# Fitting an antibody to a glycosyl transferase family 3 N-terminal domain-containing protein

How can an antibody cover greasy side chains while accommodating the charges beside them? That is the problem at this largely helical site on a Parcubacteria group protein containing a glycosyl transferase family 3 N-terminal domain.

Target: MGHPFAKMFETALSKSTPTDNAVLTEAMRLLGKGYSPEEIFSVLERMSHGRLDDDETEILVEAVEEFETYRP

Starting antibody Fv: VH: EVQLVESGGGLIQPGGSLRLSCSASEFSSGIITETWVRQAPGKGLEWVSIIDHGGYTGYADSVKGRFSISRDDSRNTLYLQMNSLRAEDTAVYYCARDELDGDSDGEDGDFEIWGQGTMVTVSS VL: QSALTQPPSASGSPGQSVTISCTGTRSAMGPGNFISWYQQHPGKAPKLIISENSNRPSGVPARFSGSKSGNRASLTVSGLQTEDEADYYCSSYDVKEQTKVFGTGTKVTVL

Co-folded model of the target and the binder:
Amino acid sequence: MGHPFAKMFETALSKSTPTDNAVLTEAMRLLGKGYSPEEIFSVLERMSHGRLDDDETEILVEAVEEFETYRP
Amino acid sequence: EVQLVESGGGLIQPGGSLRLSCSASEFSSGIITETWVRQAPGKGLEWVSIIDHGGYTGYADSVKGRFSISRDDSRNTLYLQMNSLRAEDTAVYYCARDELDGDSDGEDGDFEIWGQGTMVTVSS
Amino acid sequence: QSALTQPPSASGSPGQSVTISCTGTRSAMGPGNFISWYQQHPGKAPKLIISENSNRPSGVPARFSGSKSGNRASLTVSGLQTEDEADYYCSSYDVKEQTKVFGTGTKVTVL
Repeated sequence: MGHPFAKMFETALSKSTPTDNAVLTEAMRLLGKGYSPEEIFSVLERMSHGRLDDDETEILVEAVEEFETYRP
Repeated sequence: EVQLVESGGGLIQPGGSLRLSCSASEFSSGIITETWVRQAPGKGLEWVSIIDHGGYTGYADSVKGRFSISRDDSRNTLYLQMNSLRAEDTAVYYCARDELDGDSDGEDGDFEIWGQGTMVTVSS
Repeated sequence: QSALTQPPSASGSPGQSVTISCTGTRSAMGPGNFISWYQQHPGKAPKLIISENSNRPSGVPARFSGSKSGNRASLTVSGLQTEDEADYYCSSYDVKEQTKVFGTGTKVTVL
């Protein structure tokens, strides 16, 4: 069983488009609810590795990079 | 339907300590975040402390080092330990809960579940 | 210096519209920030009326609407009713301060 946020991010990934990164949106929602930025970052980064789908990898990498700008 | 009830408020002298409790009527099966929010008489709302599902805690600068949030899942109870109390800590203290459904993608909002508050008065 | 600033008051007659602004720093009101609005009647706990800038929770009347553009969020109460007389607070997570914040609050008076 993976991290609880991973399920939420997989769902968001399935809804993402080249112009609408739903993964980043979901990560920002969790931050706004008071969840740890370090925990959110670690889940996103782990999910971005080892994926076969290049489009999914690009979406996740974009989310990792953008979310990094909101960490302390 | 979850209900939150705060307790433990009262009158205390400066420098004293109090522990507030927030009892929930039902055990949560979801991902929860819980918070303490206070309101001084005649003033606005202030976030005091927050605890997430994984136990990560956050505090307002005005209470860091003096207040400690914790949760006892076996008792379905949230706590706020308040030490070194000051007159400016006088307020009604509310607990609140935000609950995420595992099937939701975060559209369900923010803190929807609130207690009715407990009054803390810090006065000589 | 508040991270989220609101006008102290606003008023309207029954049936009119009132719009409350909430402006903030980039860290509290930037592109990645989600804004919530809370209504509070005297002696009562706050009630969530808008989340995620414009989402209306179940049970909140349709006359409440929210929006966000740039560093500004707005709550509009249309078809104003006497029970809408209350204090209203915007709220956000300030990513720089790593804390939740409330706006300065707005008292809405129904004339």

All structures and binding effects here are computed predictions, not experimental findings. Antibody residues are marked VH or VL and numbered sequentially along each chain; unmarked residues belong to the target. Each mutant is made from, and compared with, the baseline, the best design so far.

## 1. VH G109Q

The starting antibody cannot be placed reliably on the target, so its contacts are unknown. What happens when VH G109Q gives a CDR-H3 glycine a polar side chain?

Result: The prediction hardly changes, and placement stays uncertain.

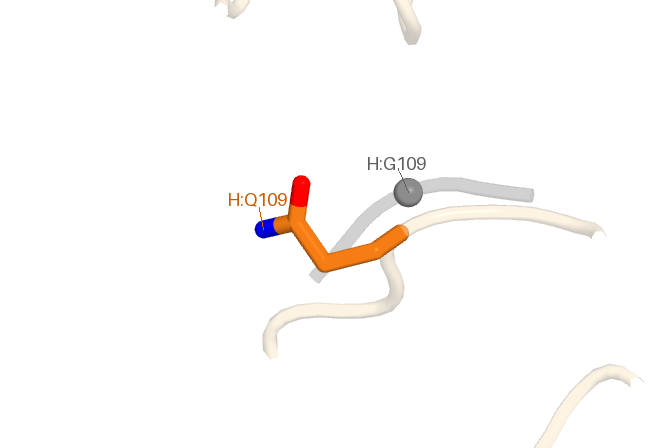
VH G109Q, with no target residue near enough to draw; close-ups show old side chains gray, new ones orange and target residues blue. Dashes in these pictures mark polar contacts in a single prediction; the discussion ignores those that don't recur across predictions.

## 2. VH D52E + VH G109F + VL G32A

What comes of lengthening a CDR-H2 acid while replacing glycines in CDR-H3 and CDR-L1?

Result: The mutant roughly ties with the baseline, still without a dependable pose.

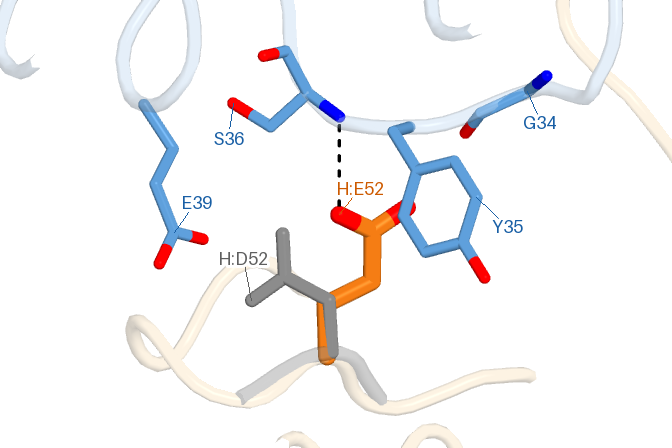
VH D52E with target G34, Y35, S36 and E39.

## 3. VH D105E

Does extending this CDR-H3 acid by one carbon matter?

Result: The calculation shows no clear preference, and the contacts remain unresolved.

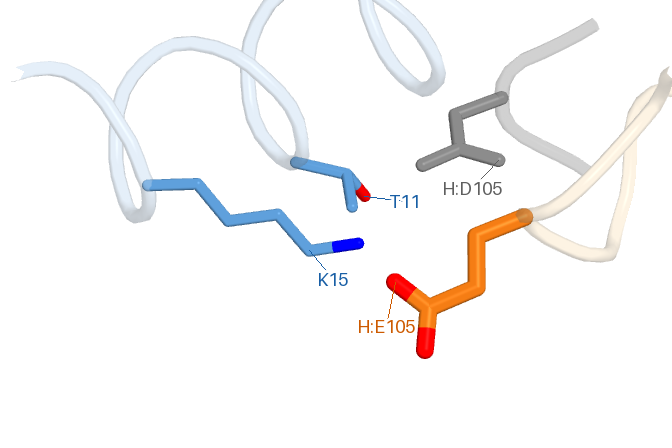
VH D105E with target T11 and K15.

## 4. VH I32P + VH D52Q + VL Y93V

These replacements constrain CDR-H1, neutralize a CDR-H2 acid and remove a CDR-L3 ring. How do they fare?

Result: Together they are expected to hurt. Without a reliable pose, no contact explains why.

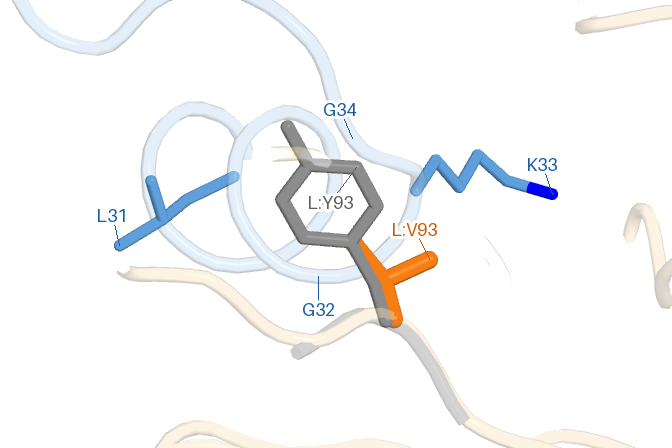
VL Y93V with target L31, G32, K33 and G34.

## 5. VH D103E

What does a longer acid do at this CDR-H3 position?

Result: It comes out about level, and the pose is still undetermined.

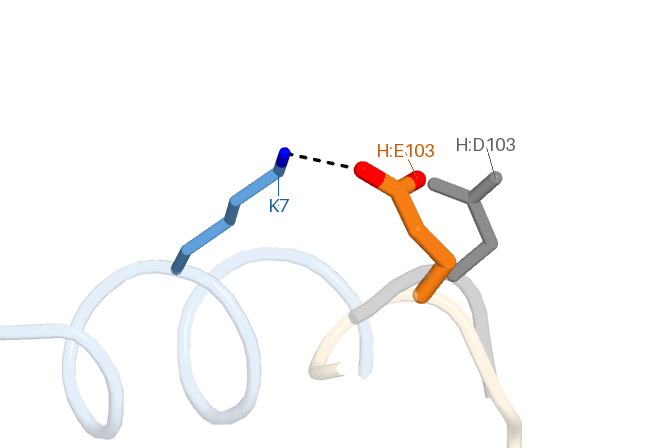
VH D103E with target K7.

## 6. VH D98Q

What if this CDR-H3 aspartate becomes a longer, neutral amide?

Result: The predicted gain is large, and this mutant becomes the baseline. In a now credible pose, VH Q98 rests against K33 and hydrogen-bonds to its backbone. Glutamine can donate a hydrogen bond and probably costs less to bury than a charge.

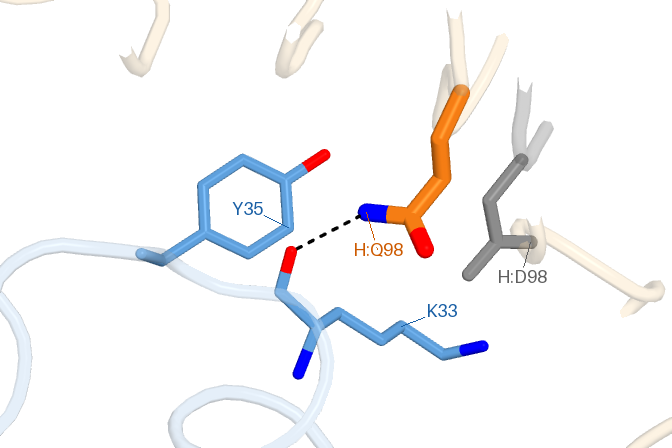
VH D98Q with target K33 and Y35.

## 7. VH D52F

In CDR-H2, VH D52 contacts Y35 and hydrogen-bonds to the S36 backbone, but lies near the like-charged E39. How does phenylalanine compare?

Result: It is strongly disfavored by the calculation. The ring meets G34 and Y35, but the pose shifts, and VH I31 and VH H53 lose contact with Y35. The aspartate's size and hydrogen bond apparently outweigh any repulsion.

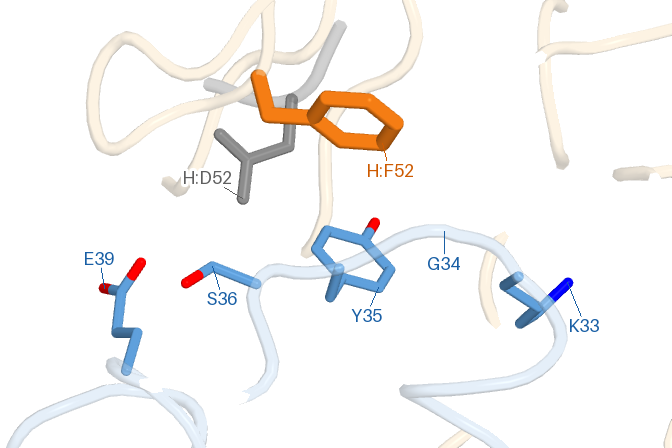
VH D52F with target G34, Y35, S36 and E39.

## 8. VL V95L

VL V95 in CDR-L3 leans on Y70. What does leucine's extra carbon do?

Result: It is expected to help, and it joins the baseline. Leucine touches both M28 and Y70, while VL F34 also gains contact with M28. The longer reach likely fills this hydrophobic patch better.

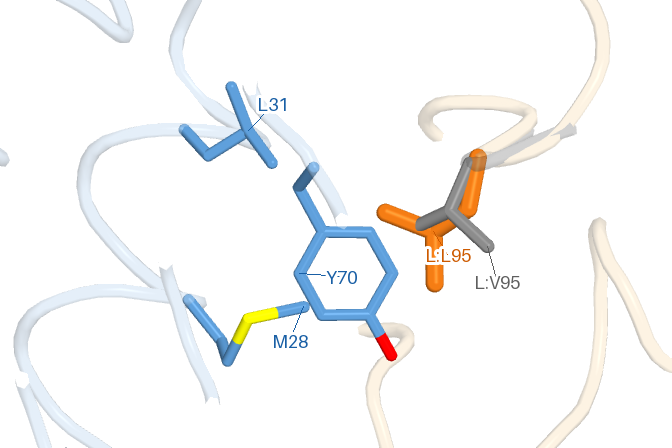
VL V95L with target M28, L31 and Y70.

## 9. VH H53F

VH H53 in CDR-H2 lies against Y35 and hydrogen-bonds to E39. How does a nonpolar ring fare?

Result: It falls far behind in the prediction. Phenylalanine only grazes H3, F5 and E39, and the backbone hydrogen bond between VH G109 and K33 disappears. Histidine probably suits E39 because its ring can donate a hydrogen bond.

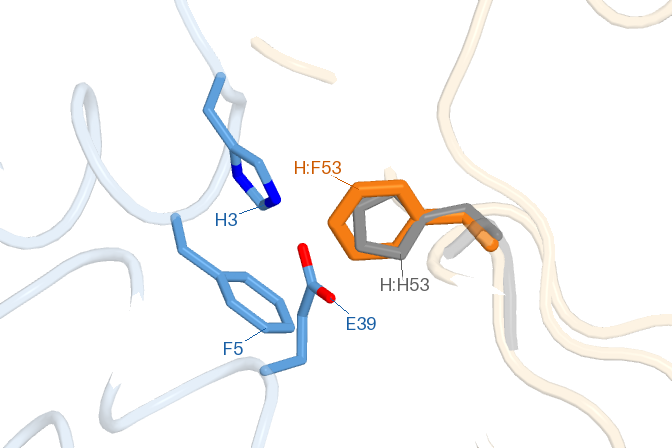
VH H53F with target H3, F5 and E39.

## 10. VH Q98D

VH Q98 touches K33 and bonds to its backbone. With VL L95 present, what does restoring aspartate do?

Result: A large predicted loss follows. Aspartate hydrogen-bonds to Y35 instead, and VH D110 loses its salt bridge with K33, suggesting a disturbed arrangement around that lysine.

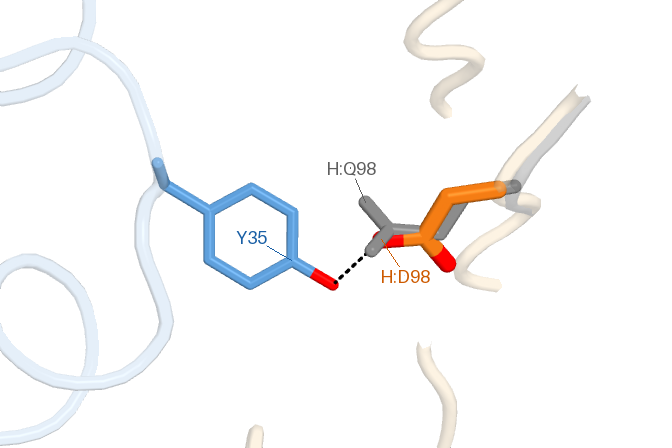
VH Q98D with target Y35.

## 11. VL G32L

VL G32 in CDR-L1 just brushes M28. What happens with leucine there?

Result: The calculation strongly disfavors it. Leucine reaches M28 and Y70, but VH I31, VH D52 and VH Y56 each lose an interaction with Y35. Added bulk on one side may unseat the other.

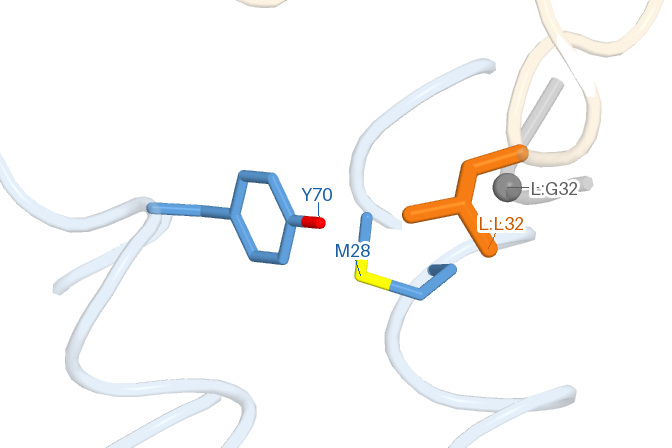
VL G32L with target M28 and Y70.

## 12. VH Q98R

VH Q98 hydrogen-bonds to the K33 backbone. How does arginine, a longer, charged donor, compare?

Result: It comes out far behind. Arginine keeps that bond and touches Y35, but the pose moves, separating VH I31 and VH D52 from Y35. Size and neutrality seem to matter beyond the bond itself.

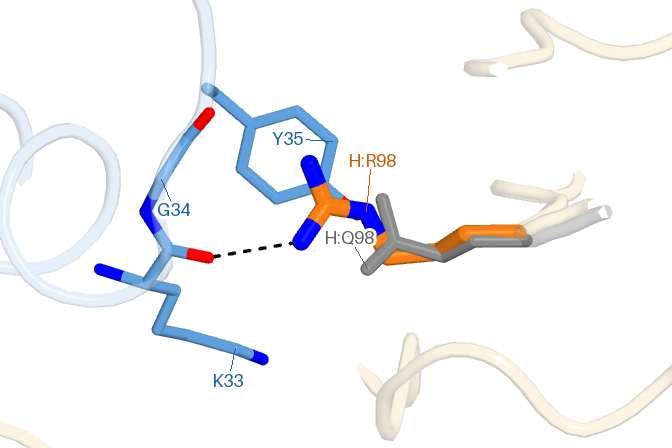
VH Q98R with target K33, G34 and Y35.

## 13. VH T33S + VL F34L + VL L95R

VH T33 in CDR-H1 skims K33 and Y35, VL F34 in CDR-L1 covers M28 and R29, and VL L95 meets M28 and Y70. What follows from shrinking the first two and charging the third?

Result: The predicted loss is large, and no reliable pose remains. Weaker packing around M28 is plausible, though the replacements cannot be judged separately.

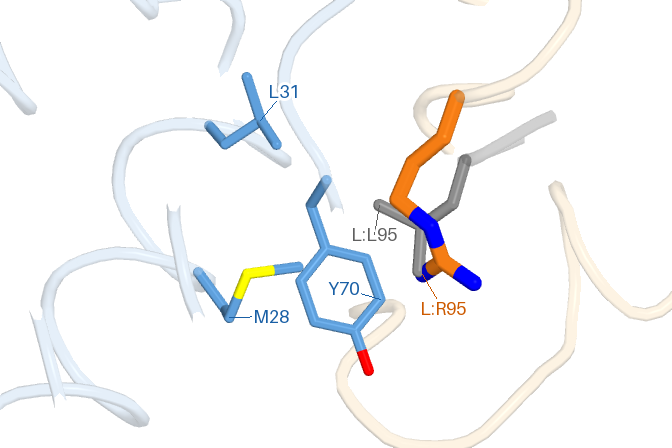
VL L95R with target M28, L31 and Y70.

## 14. VL K100N

VL K100 in CDR-L3 hydrogen-bonds to the backbone of target G32. What does a short amide do here?

Result: It is expected to hurt considerably. Asparagine makes no lasting target contact, probably for lack of reach. VH Q98 also trades its bond to the K33 backbone for one to Y35.

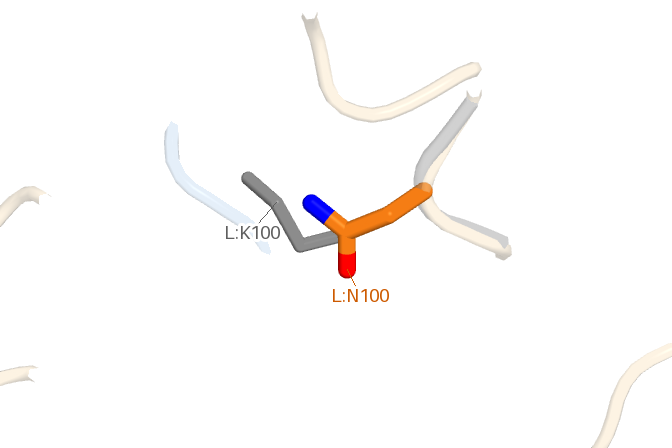
VL K100N, with no target residue near enough to draw.

## 15. VL L95Q

VL L95 sits against M28 and Y70. How does similarly sized glutamine fare?

Result: It trails far behind in the prediction, and placement becomes uncertain. A polar amide presumably suits these greasy neighbors poorly.

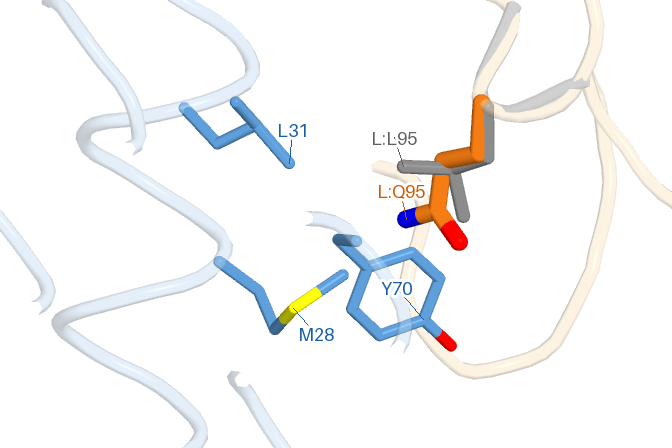
VL L95Q with target M28, L31 and Y70.

## 16. VL Y93R

VL Y93 in CDR-L3 lies over target L31 and G32. What if arginine takes its place?

Result: The mutant is heavily disfavored and has no trustworthy pose. A flat ring likely covers this stretch of helix better than a flexible, charged chain.

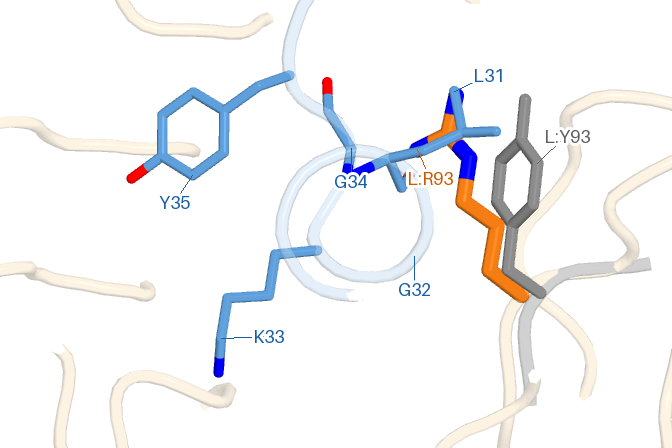
VL Y93R with target residues L31 through Y35.

## 17. VH H53N + VL G32A + VL L95Y

VH H53 engages Y35 and E39, VL G32 grazes M28, and VL L95 contacts M28 and Y70. What comes of shrinking the first and enlarging the others?

Result: The combination brings a large predicted loss. Alanine reaches M28 and Y70, but tyrosine keeps only Y70, and asparagine scarcely meets Y35. The backbone hydrogen bond between VH I31 and Y35 also goes. Any of these changes could contribute.

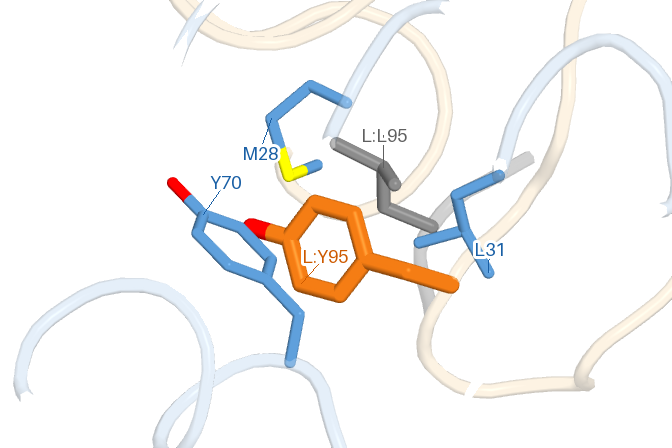
VL L95Y with target M28, L31 and Y70.

## 18. VH T33V + VH L100I + VH G102P

VH T33 lightly touches K33 and Y35. In CDR-H3, VH L100 contacts F5, M8, L30 and Y35, while VH G102 has no steady partner. What comes of swapping a hydroxyl for a methyl, moving a branch and stiffening the loop?

Result: The mutant comes out ahead in the prediction and becomes the baseline. Valine rests on Y35, isoleucine on M8, K33 and Y35, and proline on P4 and M8. VH I31 also gains F5. Broader nonpolar packing may explain the gain, but no single replacement can be credited.

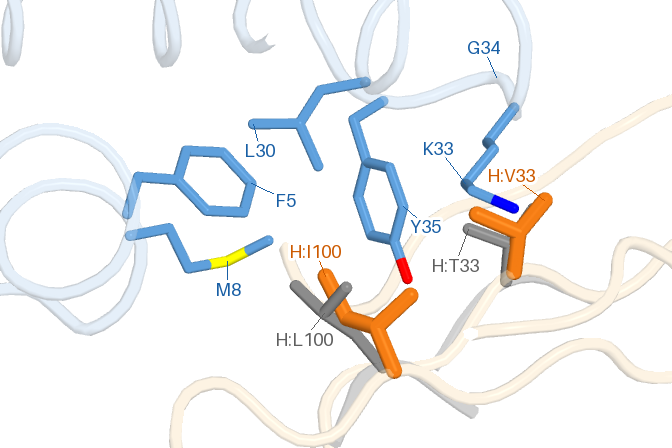
VH L100I + VH T33V with target F5, M8, L30, K33 and Y35.

## What the predictions favor

The best design carries VH T33V + VH D98Q + VH L100I + VH G102P + VL V95L. It comes out far ahead of the start, with a confidently modelled interface.

Final design: VH: EVQLVESGGGLIQPGGSLRLSCSASEFSSGIIVETWVRQAPGKGLEWVSIIDHGGYTGYADSVKGRFSISRDDSRNTLYLQMNSLRAEDTAVYYCARQEIDPDSDGEDGDFEIWGQGTMVTVSS VL: QSALTQPPSASGSPGQSVTISCTGTRSAMGPGNFISWYQQHPGKAPKLIISENSNRPSGVPARFSGSKSGNRASLTVSGLQTEDEADYYCSSYDLKEQTKVFGTGTKVTVL

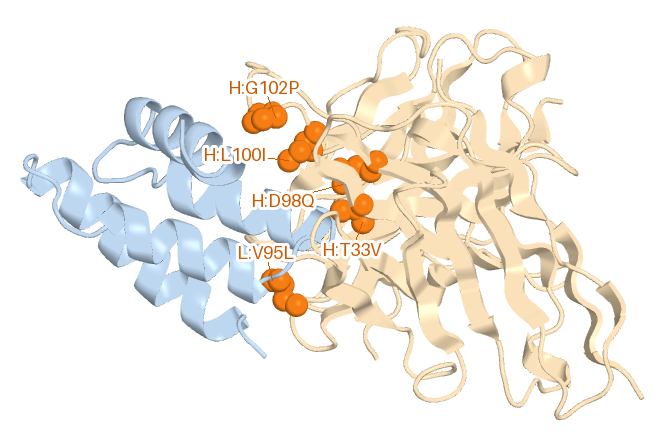
The final complex, with the target pale blue, the antibody pale orange and side chains that differ from the start as orange spheres.

The modelled interface centers on Y35 and K33. Around Y35, the predictions favor compact nonpolar side chains (VH I31, VH V33, VH I100) and the VH Y56 ring, with VH D52 and VH H53 hydrogen-bonding to the S36 backbone and E39, respectively. VH P102 extends the packing to P4 and M8.

Beside K33, neutral VH Q98 is preferred to aspartate or arginine, although the final model retains only its packing contact. Acids serve elsewhere, pairing VH D110 with K33, VH D108 with R29, VL E52 with both, and VH D103 with K7.

On the light chain, the calculation favors medium-sized, hydrophobic VL L95 against M28 and Y70, aromatic VL Y93 over L31 and G32, and the long donor VL K100 reaching the target backbone. It disfavors polar replacements at VL L95, phenylalanine in place of the CDR-H2 hydrogen bonders, and bulk that adds local contacts at the expense of those around Y35.